# A nanobody against the strands and loops of Immunity protein 50

A site that mixes exposed hydrophobic side chains with polar and charged groups poses a double problem. A binder must cover the nonpolar surface closely while replacing the hydrogen bonds that polar groups lose when water is displaced. Immunity protein 50 from Enterobacterales presented such a site, built from β-strands and neighboring loops, and the binder was a 120-residue nanobody. All structures and binding outcomes described here were computed, and none was measured.

Target sequence (possibly one domain of the protein): MFIENKPDEIELLSFFESEPVSFKRENVSFLYTAKNQYGLSVYFSFSIVEGWIQYSIKLHDNEISHACIDGVNSFSIRNDKLGDYIYIEVATENLINKVEIRIKPDIKISSVVR

Starting nanobody: QVQLQESGGGLVQAGGSLRLSCAASGRTSNPDLMAWFRQTPGKEREFVAAIFWIFGRALYADSVKGRLTISRGNAKNTVSLQMNVLKPDDTAVYYCAAVWNVDGTNEEYWGQGTQVTVSS

Predicted complex (target, then binder):
Amino acid sequence: MFIENKPDEIELLSFFESEPVSFKRENVSFLYTAKNQYGLSVYFSFSIVEGWIQYSIKLHDNEISHACIDGVNSFSIRNDKLGDYIYIEVATENLINKVEIRIKPDIKISSVVR
Amino acid sequence: QVQLQESGGGLVQAGGSLRLSCAASGRTSNPDLMAWFRQTPGKEREFVAAIFWIFGRALYADSVKGRLTISRGNAKNTVSLQMNVLKPDDTAVYYCAAVWNVDGTNEEYWGQGTQVTVSS
């Protein structure tokens, strides 16, 4: 499975306020980073061709949360009254995993399985 | 001043193995991405393998998948390239490269290269 739909590079740049970590010769896997004033950082990586998303939250270089999501066909940047967030939805045969990732004003990740 | 130093190159017969190493100095933080590229005379520098530091996740050029393995080394800010089942076509200067993303901007650094020669 591969990622068919995702935010474009300009949207991701705006969301993370960072260019992707890459050598530009390889445009199928990307890493974005963001850090806040309190030493929290988000690392967000995805592969278009392999269809995965991987993210980590660190506090002053210590990992406090980590996830790898396989079977990703799409993800998007959405907006609500709390601001912009990355939205990921992956359906398996019996379950739907929904993940929201926010950077501003505070770094927050929520994940719900139904 | 960030410097990258490759080591481990040399002459090897086809079918043999070599292990390259690269150490980044001049910065205490880990790079966000380290990679190996290679170049033969008269050709453009070609991507070989990369590793995203935070996840330890590797990327490979199709031509080297299954034969070459990039990994984080035991020493700080070090990567290695294990090269197995070497072919004459693998003969090249191998360059280490690293990226630090500083405040949203990539800073890219390159080593001086190490020669790998694979004889028939």

Residues are numbered sequentially along each chain, without an antibody numbering scheme. In the starting model, the binder's CDR2 lay across the target's strands, while CDR1 and CDR3 met the target segment from Ser18 to Phe23. Each trial altered the best design so far, called the reference, and was compared with it. Changes always refer to the binder.

## CDR2 and the target's strands

Trial 1, F55H in CDR2, was computed to be neutral and was not kept. The phenylalanine had rested against target Tyr43, Ser45, Gln54, Tyr55, Ser56 and His66. Histidine packed only against Gln54 and His66 but hydrogen-bonded to Ser45, which may have offset the lost packing on this partly polar surface.

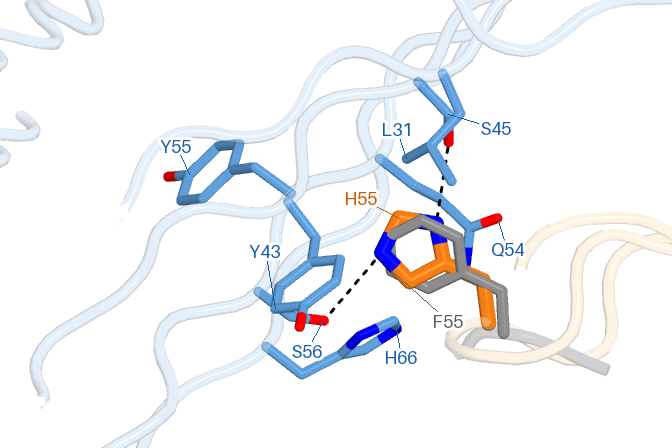
F55H is shown with the old side chain in gray, the new one in orange, and target residues including Ser45, Gln54 and His66 in blue. Throughout, dashed lines are the polar contacts of just the one model drawn; some don't hold up in repeat predictions, and the text doesn't count them.

Trial 2 combined D32Y, F52P, F55Y and A98S, and was far inferior by the score. The complex could not be modelled with confidence. Proline removed the CDR2 ring that had covered target Ser29 and Leu31, and would also restrict the backbone, but its effect could not be separated from the others.

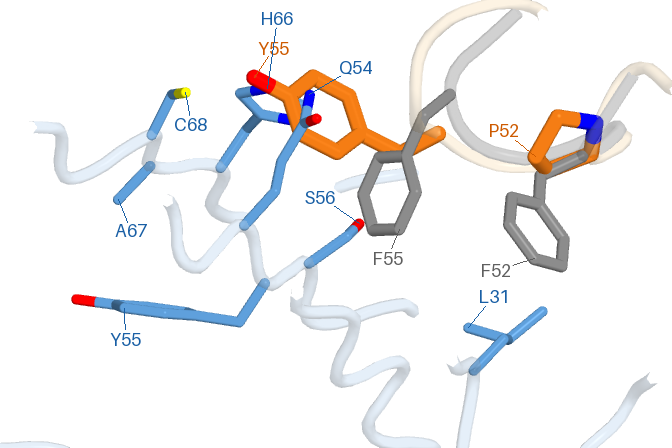
F55Y and F52P are laid onto the earlier design's pose, near target Leu31, Gln54 and His66.

With L33W, V99L, N101T and N106H, trial 3 was much less likely to bind, by the model, and gave no reliable placement. The original CDR3 asparagines had hydrogen-bonded to target Ser18, Glu19 and Pro20, while binder Leu33 and Val99 had covered target Val21 and Phe23. Either the polar or the nonpolar contacts could have been disturbed.

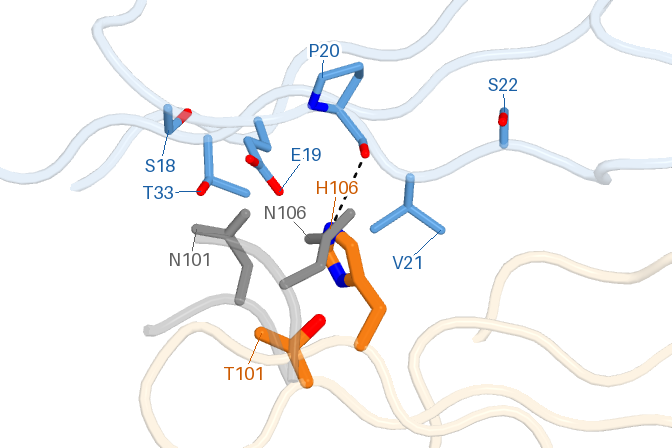
N106H and N101T are shown beside target Ser18, Glu19, Pro20 and Val21.

I54V, in trial 4, was level with the reference by the score and was not adopted. The shorter CDR2 side chain still met target Tyr43 and Lys58 and also touched Leu31, suggesting that isoleucine's extra carbon was dispensable.

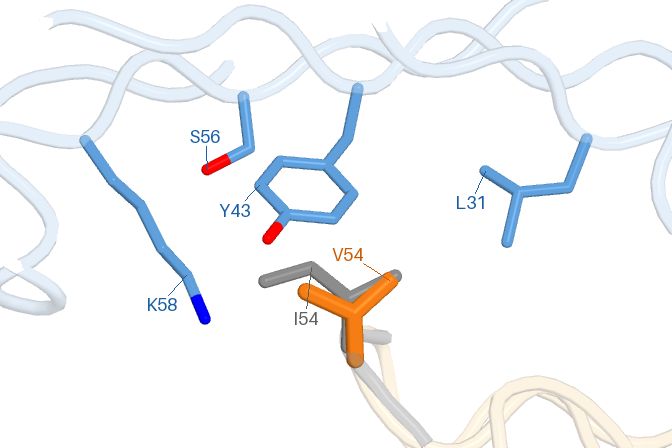
I54V is shown with target Leu31, Tyr43 and Lys58.

## The loops around target Val21 and Phe23

Trial 5 introduced L33F, F52Y, N101R and E108Q, a set computed to be strongly unfavorable. All but Phe52 of the replaced binder residues had touched target Val21 or Phe23. Larger side chains may have crowded that segment, although no dependable structure emerged to show it.

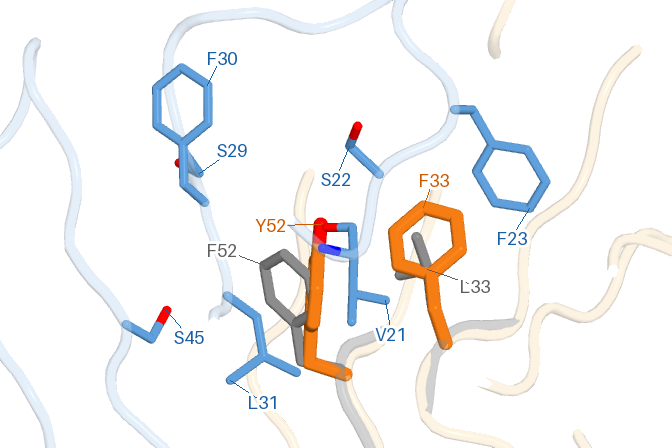
F52Y and L33F are superimposed on the earlier design's pose, with target Val21, Phe23 and Leu31.

The model also judged trial 6, comprising D32E, A98V, N101G and E108D, far less likely to bind, and its binding geometry was uncertain. The acidic replacements preserved charge but altered reach near target Val21 and Phe23. Glycine removed the amide that had bonded to target Ser18 and the Glu19 backbone, one possible cause among several.

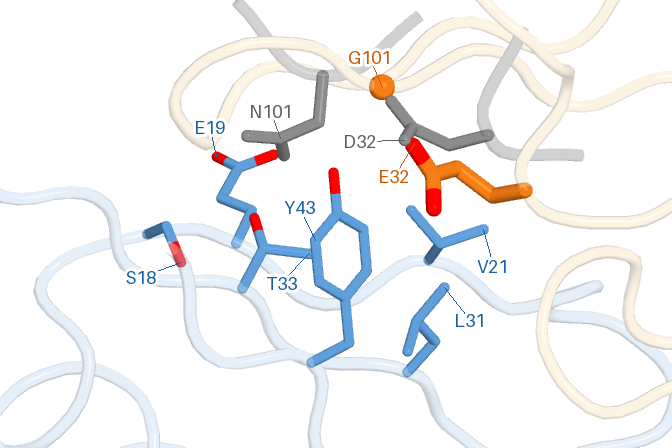
D32E and N101G are shown near target Ser18, Glu19 and Val21.

In trial 7, V99I in CDR3 was far superior by the score and became the reference. Valine had packed against target Val21 and Phe23, and isoleucine reached Ser22 as well. Elsewhere, binder Asp32 gained contact with target Leu31, and binder Trp110 with target Phe23. The added carbon probably filled space against the hydrophobic segment while preserving valine's β-branched shape.

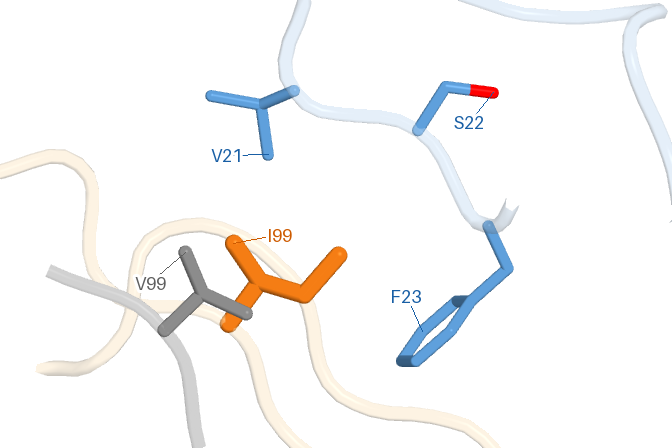
V99I is shown against target Val21, Ser22 and Phe23.

L33R, R57K, I99P and N101T together made trial 8 much less likely to bind, by the model, which found no convincing arrangement. The set put a charge and a proline where aliphatic residues had covered target Val21 and Phe23. It also replaced binder Arg57, which in the reference met target Trp52, hydrogen-bonded to Gln54 and formed a salt bridge with Asp70.

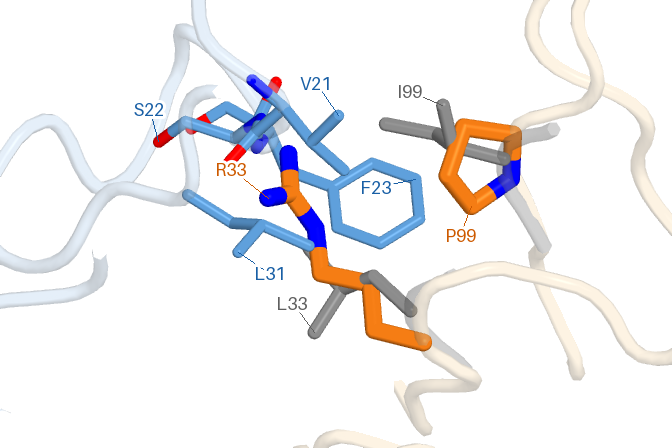
L33R and I99P are overlaid on the earlier design's pose, beside target Val21 and Phe23.

Trial 9, carrying F52K, L59R, I99M and G104D, was computed to be highly unfavorable and yielded no trustworthy complex. Positive charges replaced CDR2 residues that had packed around target Ser29 and Leu31. Aspartate replaced a glycine whose backbone bonded to that of target Glu19, potentially bringing like charges together. Neither explanation was tested alone.

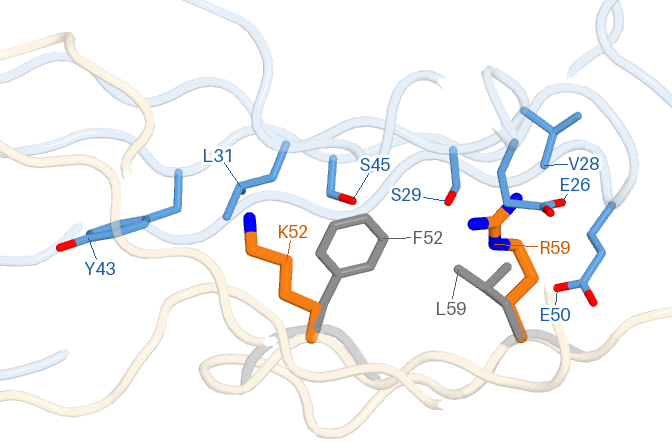
F52K and L59R are placed on the earlier design's pose, with target Ser29, Leu31 and Glu50.

For trial 10 the changes were L33I, R57V, A98W and G104H, and the result was markedly inferior by the score. Valine could not reproduce the polar bonds of binder Arg57, and tryptophan added bulk where alanine had only grazed target Phe23. With the binder's position unresolved, the cause remained open.

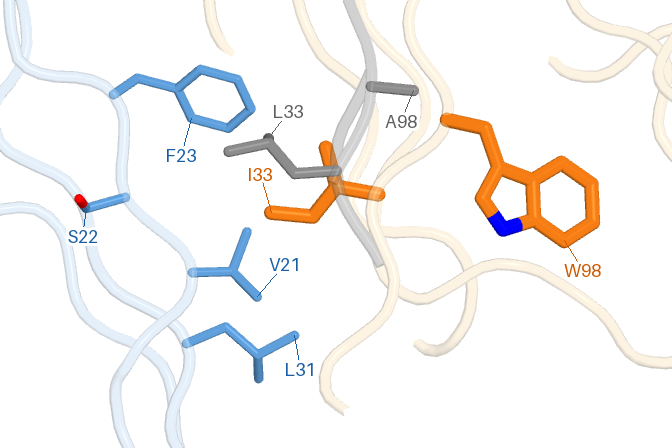
L33I and A98W are shown near target Val21, Phe23 and Leu31.

## Hydrogen bonds and packing along the target's backbone

Trial 11 made F55L alone, which was computed to be unfavorable. Leucine formed a backbone hydrogen bond to target Gln54 but lost phenylalanine's contacts with Tyr43 and His66, and binder Arg57 lost its own bond to Gln54. Since histidine had been tolerated, a flat ring reaching target His66 may have mattered in this setting.

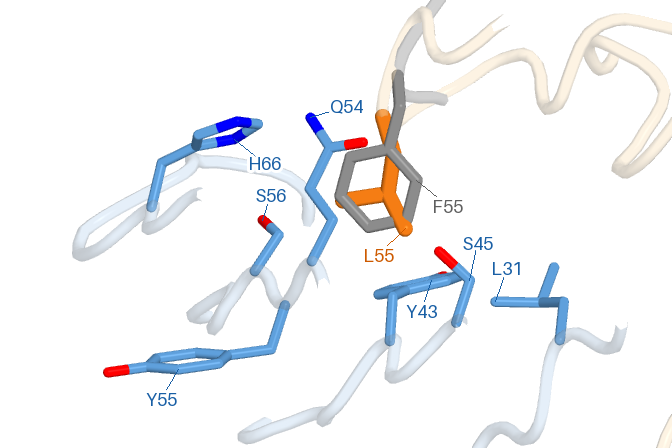
F55L is shown with target Tyr43, Gln54 and His66.

N101Q left the design of trial 12 less likely to bind, by the model. The longer CDR3 amide kept the bond to the target's Glu19 backbone and the contact with Val21, but bonded to Thr33 instead of Ser18. That exchange appeared to be a poor one with the neighboring residues unchanged.

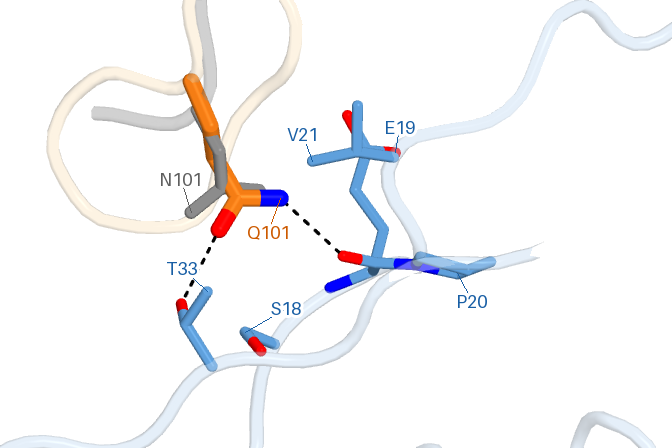
N101Q is shown among target Ser18, Glu19 and Thr33.

Trial 13, I99N, was far inferior by the score. Asparagine still touched target Val21 and Phe23 and even hydrogen-bonded to the Ser22 backbone. However, binder Asp32, Asn106 and Trp110 lost their packing against target Leu31, Glu19 and Phe23, respectively. The new bond probably could not repay the cost of putting a polar amide against hydrophobic side chains.

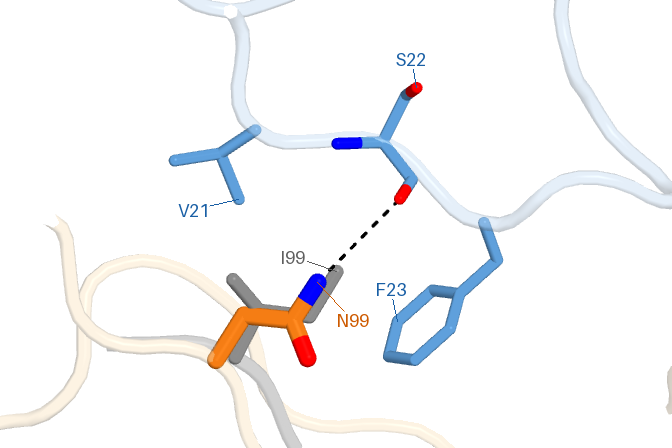
I99N is shown against target Val21, Ser22 and Phe23.

Trial 14 joined D32L, L33A, F55L and N101Q, and was computed to be favorable, so it became the reference. In CDR1, Leu32 replaced a charge beside target Val21 and touched Thr33 instead of Leu31, while the smaller Ala33 retained only target Phe23. Binder Phe47 and Ala50 now met Phe23 too, and binder Phe52 reached target Val21 while leaving Ser29 and Trp52. Binder Leu55 touched target Tyr43 this time, Gln101 again bonded to target Glu19 and Thr33, and Ile54 lost target Lys58.

Because F55L and N101Q had each been computed to be unfavorable alone, the gain presumably depended on one or both CDR1 changes, perhaps through repacking around target Phe23. No variant isolated their contributions.

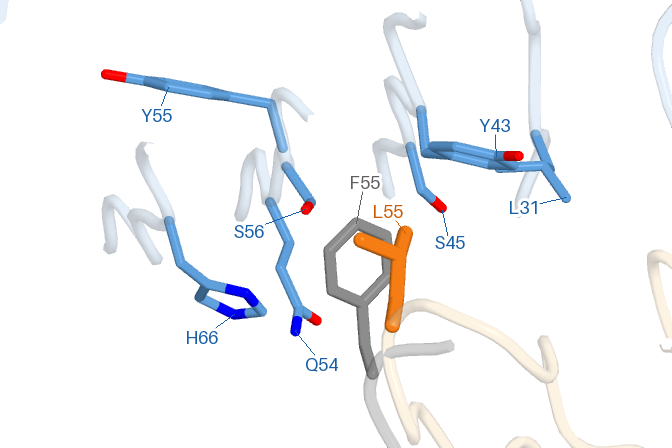
F55L is shown with target Tyr43, Ser45, Gln54 and Ser56.

## The flanks of the interface and their neighbors

By the model, I54P in trial 15 was about as likely to bind as the reference, and it was not retained. Proline kept the contact with target Tyr43, added Leu31 and made a backbone hydrogen bond to Lys58, while binder Phe52 regained target Ser29. The contacts did not explain why these additions brought no benefit.

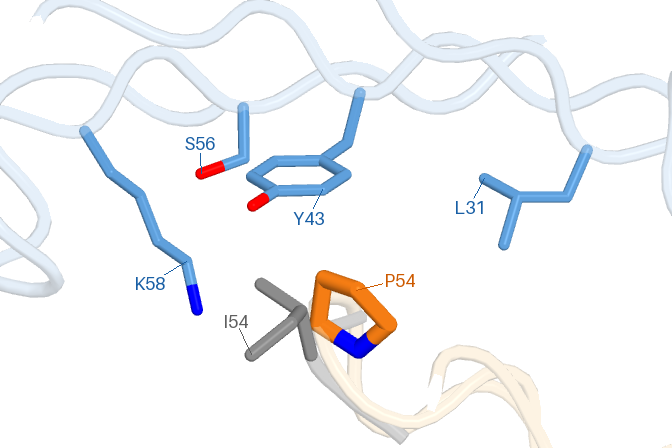
I54P is shown with target Leu31, Tyr43 and Lys58.

T105I, the CDR3 change of trial 16, was computed to be neutral and left the reference in place. Threonine had only brushed target Glu19, whereas isoleucine packed against it. A charged loop residue probably offered little hydrophobic surface to bury.

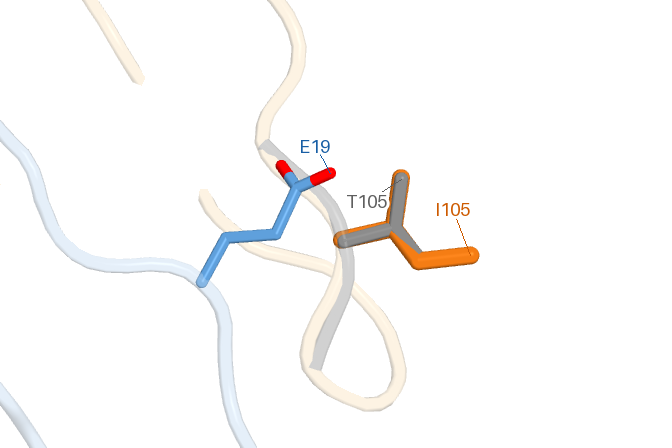
T105I is shown beside target Glu19.

Trial 17 applied L32F, F52G, L59F and Q101L, and was much inferior by the score, with no credible placement. Glycine deleted a ring that by then touched target Val21, Phe23, Phe30, Leu31 and Ser45. Leucine at binder position 101 could not make glutamine's side-chain hydrogen bonds. Either loss, or the added aromatic bulk, might have contributed.

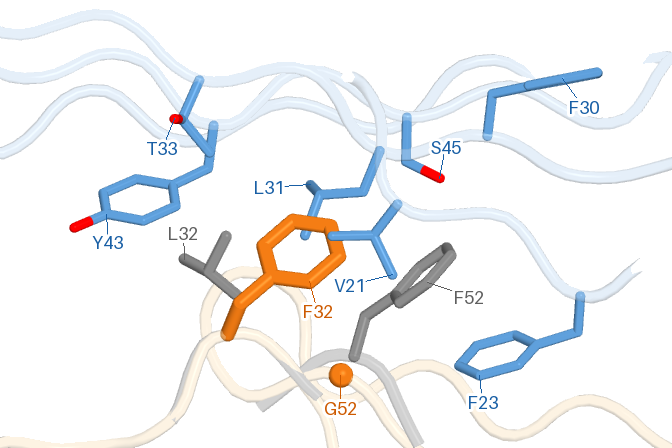
L32F and F52G are laid onto the earlier design's pose, with target Val21, Phe23, Phe30 and Leu31.

Trial 18 brought together L32T, F52I, I54V and L59Y, and was computed to be strongly unfavorable. Binder Ile52 touched only target Leu31, Tyr59 only Ser29, and Thr32 only Val21. Binder Leu55 also lost target Tyr43, Ser45 and Tyr55. Contact between binder Val54 and target Lys58, and an added hydrogen bond from binder Asn106 to target Glu19, apparently could not offset this widespread loss of packing.

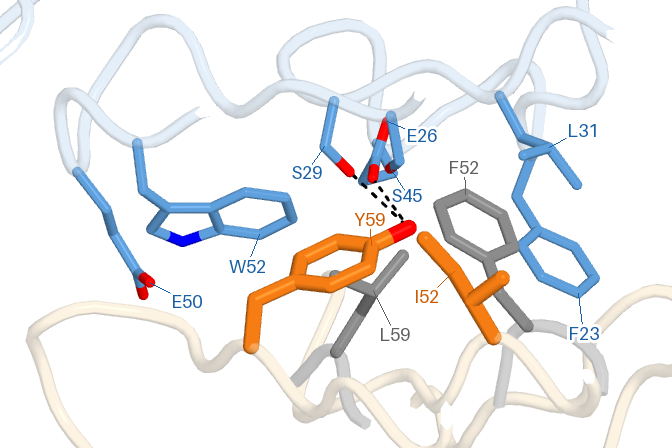
F52I and L59Y are shown with target Phe23, Ser29, Leu31 and Trp52.

## The interface as a whole

The best design was that of trial 14, carrying V99I together with D32L, L33A, F55L and N101Q. It was far superior to the start by the score, and its interface was predicted with confidence.

Final nanobody: QVQLQESGGGLVQAGGSLRLSCAASGRTSNPLAMAWFRQTPGKEREFVAAIFWILGRALYADSVKGRLTISRGNAKNTVSLQMNVLKPDDTAVYYCAAIWQVDGTNEEYWGQGTQVTVSS

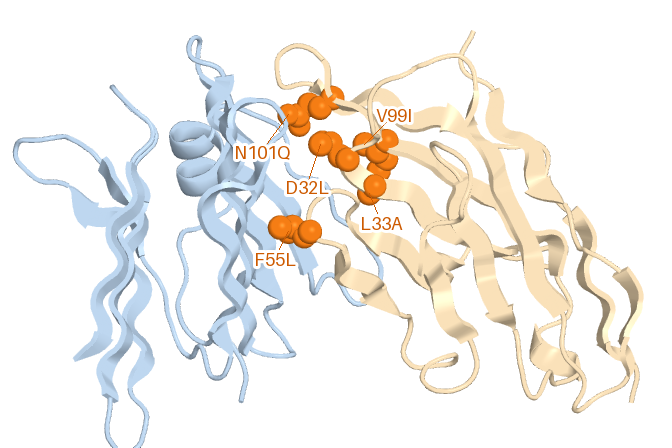
The final complex is shown with the target in pale blue, the binder in pale orange, and side chains that differ from the start as orange spheres.

The predictions favored a close nonpolar enclosure of target Val21 and Phe23. The clearest evidence came from binder position 99, where isoleucine was preferred to both valine and asparagine. Leu32, Ala33, Ala35, Phe37, Phe47, Ala50, Phe52 and Leu59 completed the binder's enclosure. Every variant lacking Phe52 fared poorly, although each carried other changes.

Around this core, the favored design hydrogen-bonded to the target's Glu19–Pro20 backbone through binder Gln101, Gly104 and Asn106, and to target Gln54 through Leu55 and Arg57. Binder Lys65 paired with target Glu50. Binder positions 54 and 105 tolerated the nonpolar replacements tried singly, without gain.

The predictions argued against a polar residue at binder position 99, against trading core packing for an extra hydrogen bond, and against introducing Leu55 or Gln101 alone. Those two residues were favored only in combination with the CDR1 pair Leu32 and Ala33.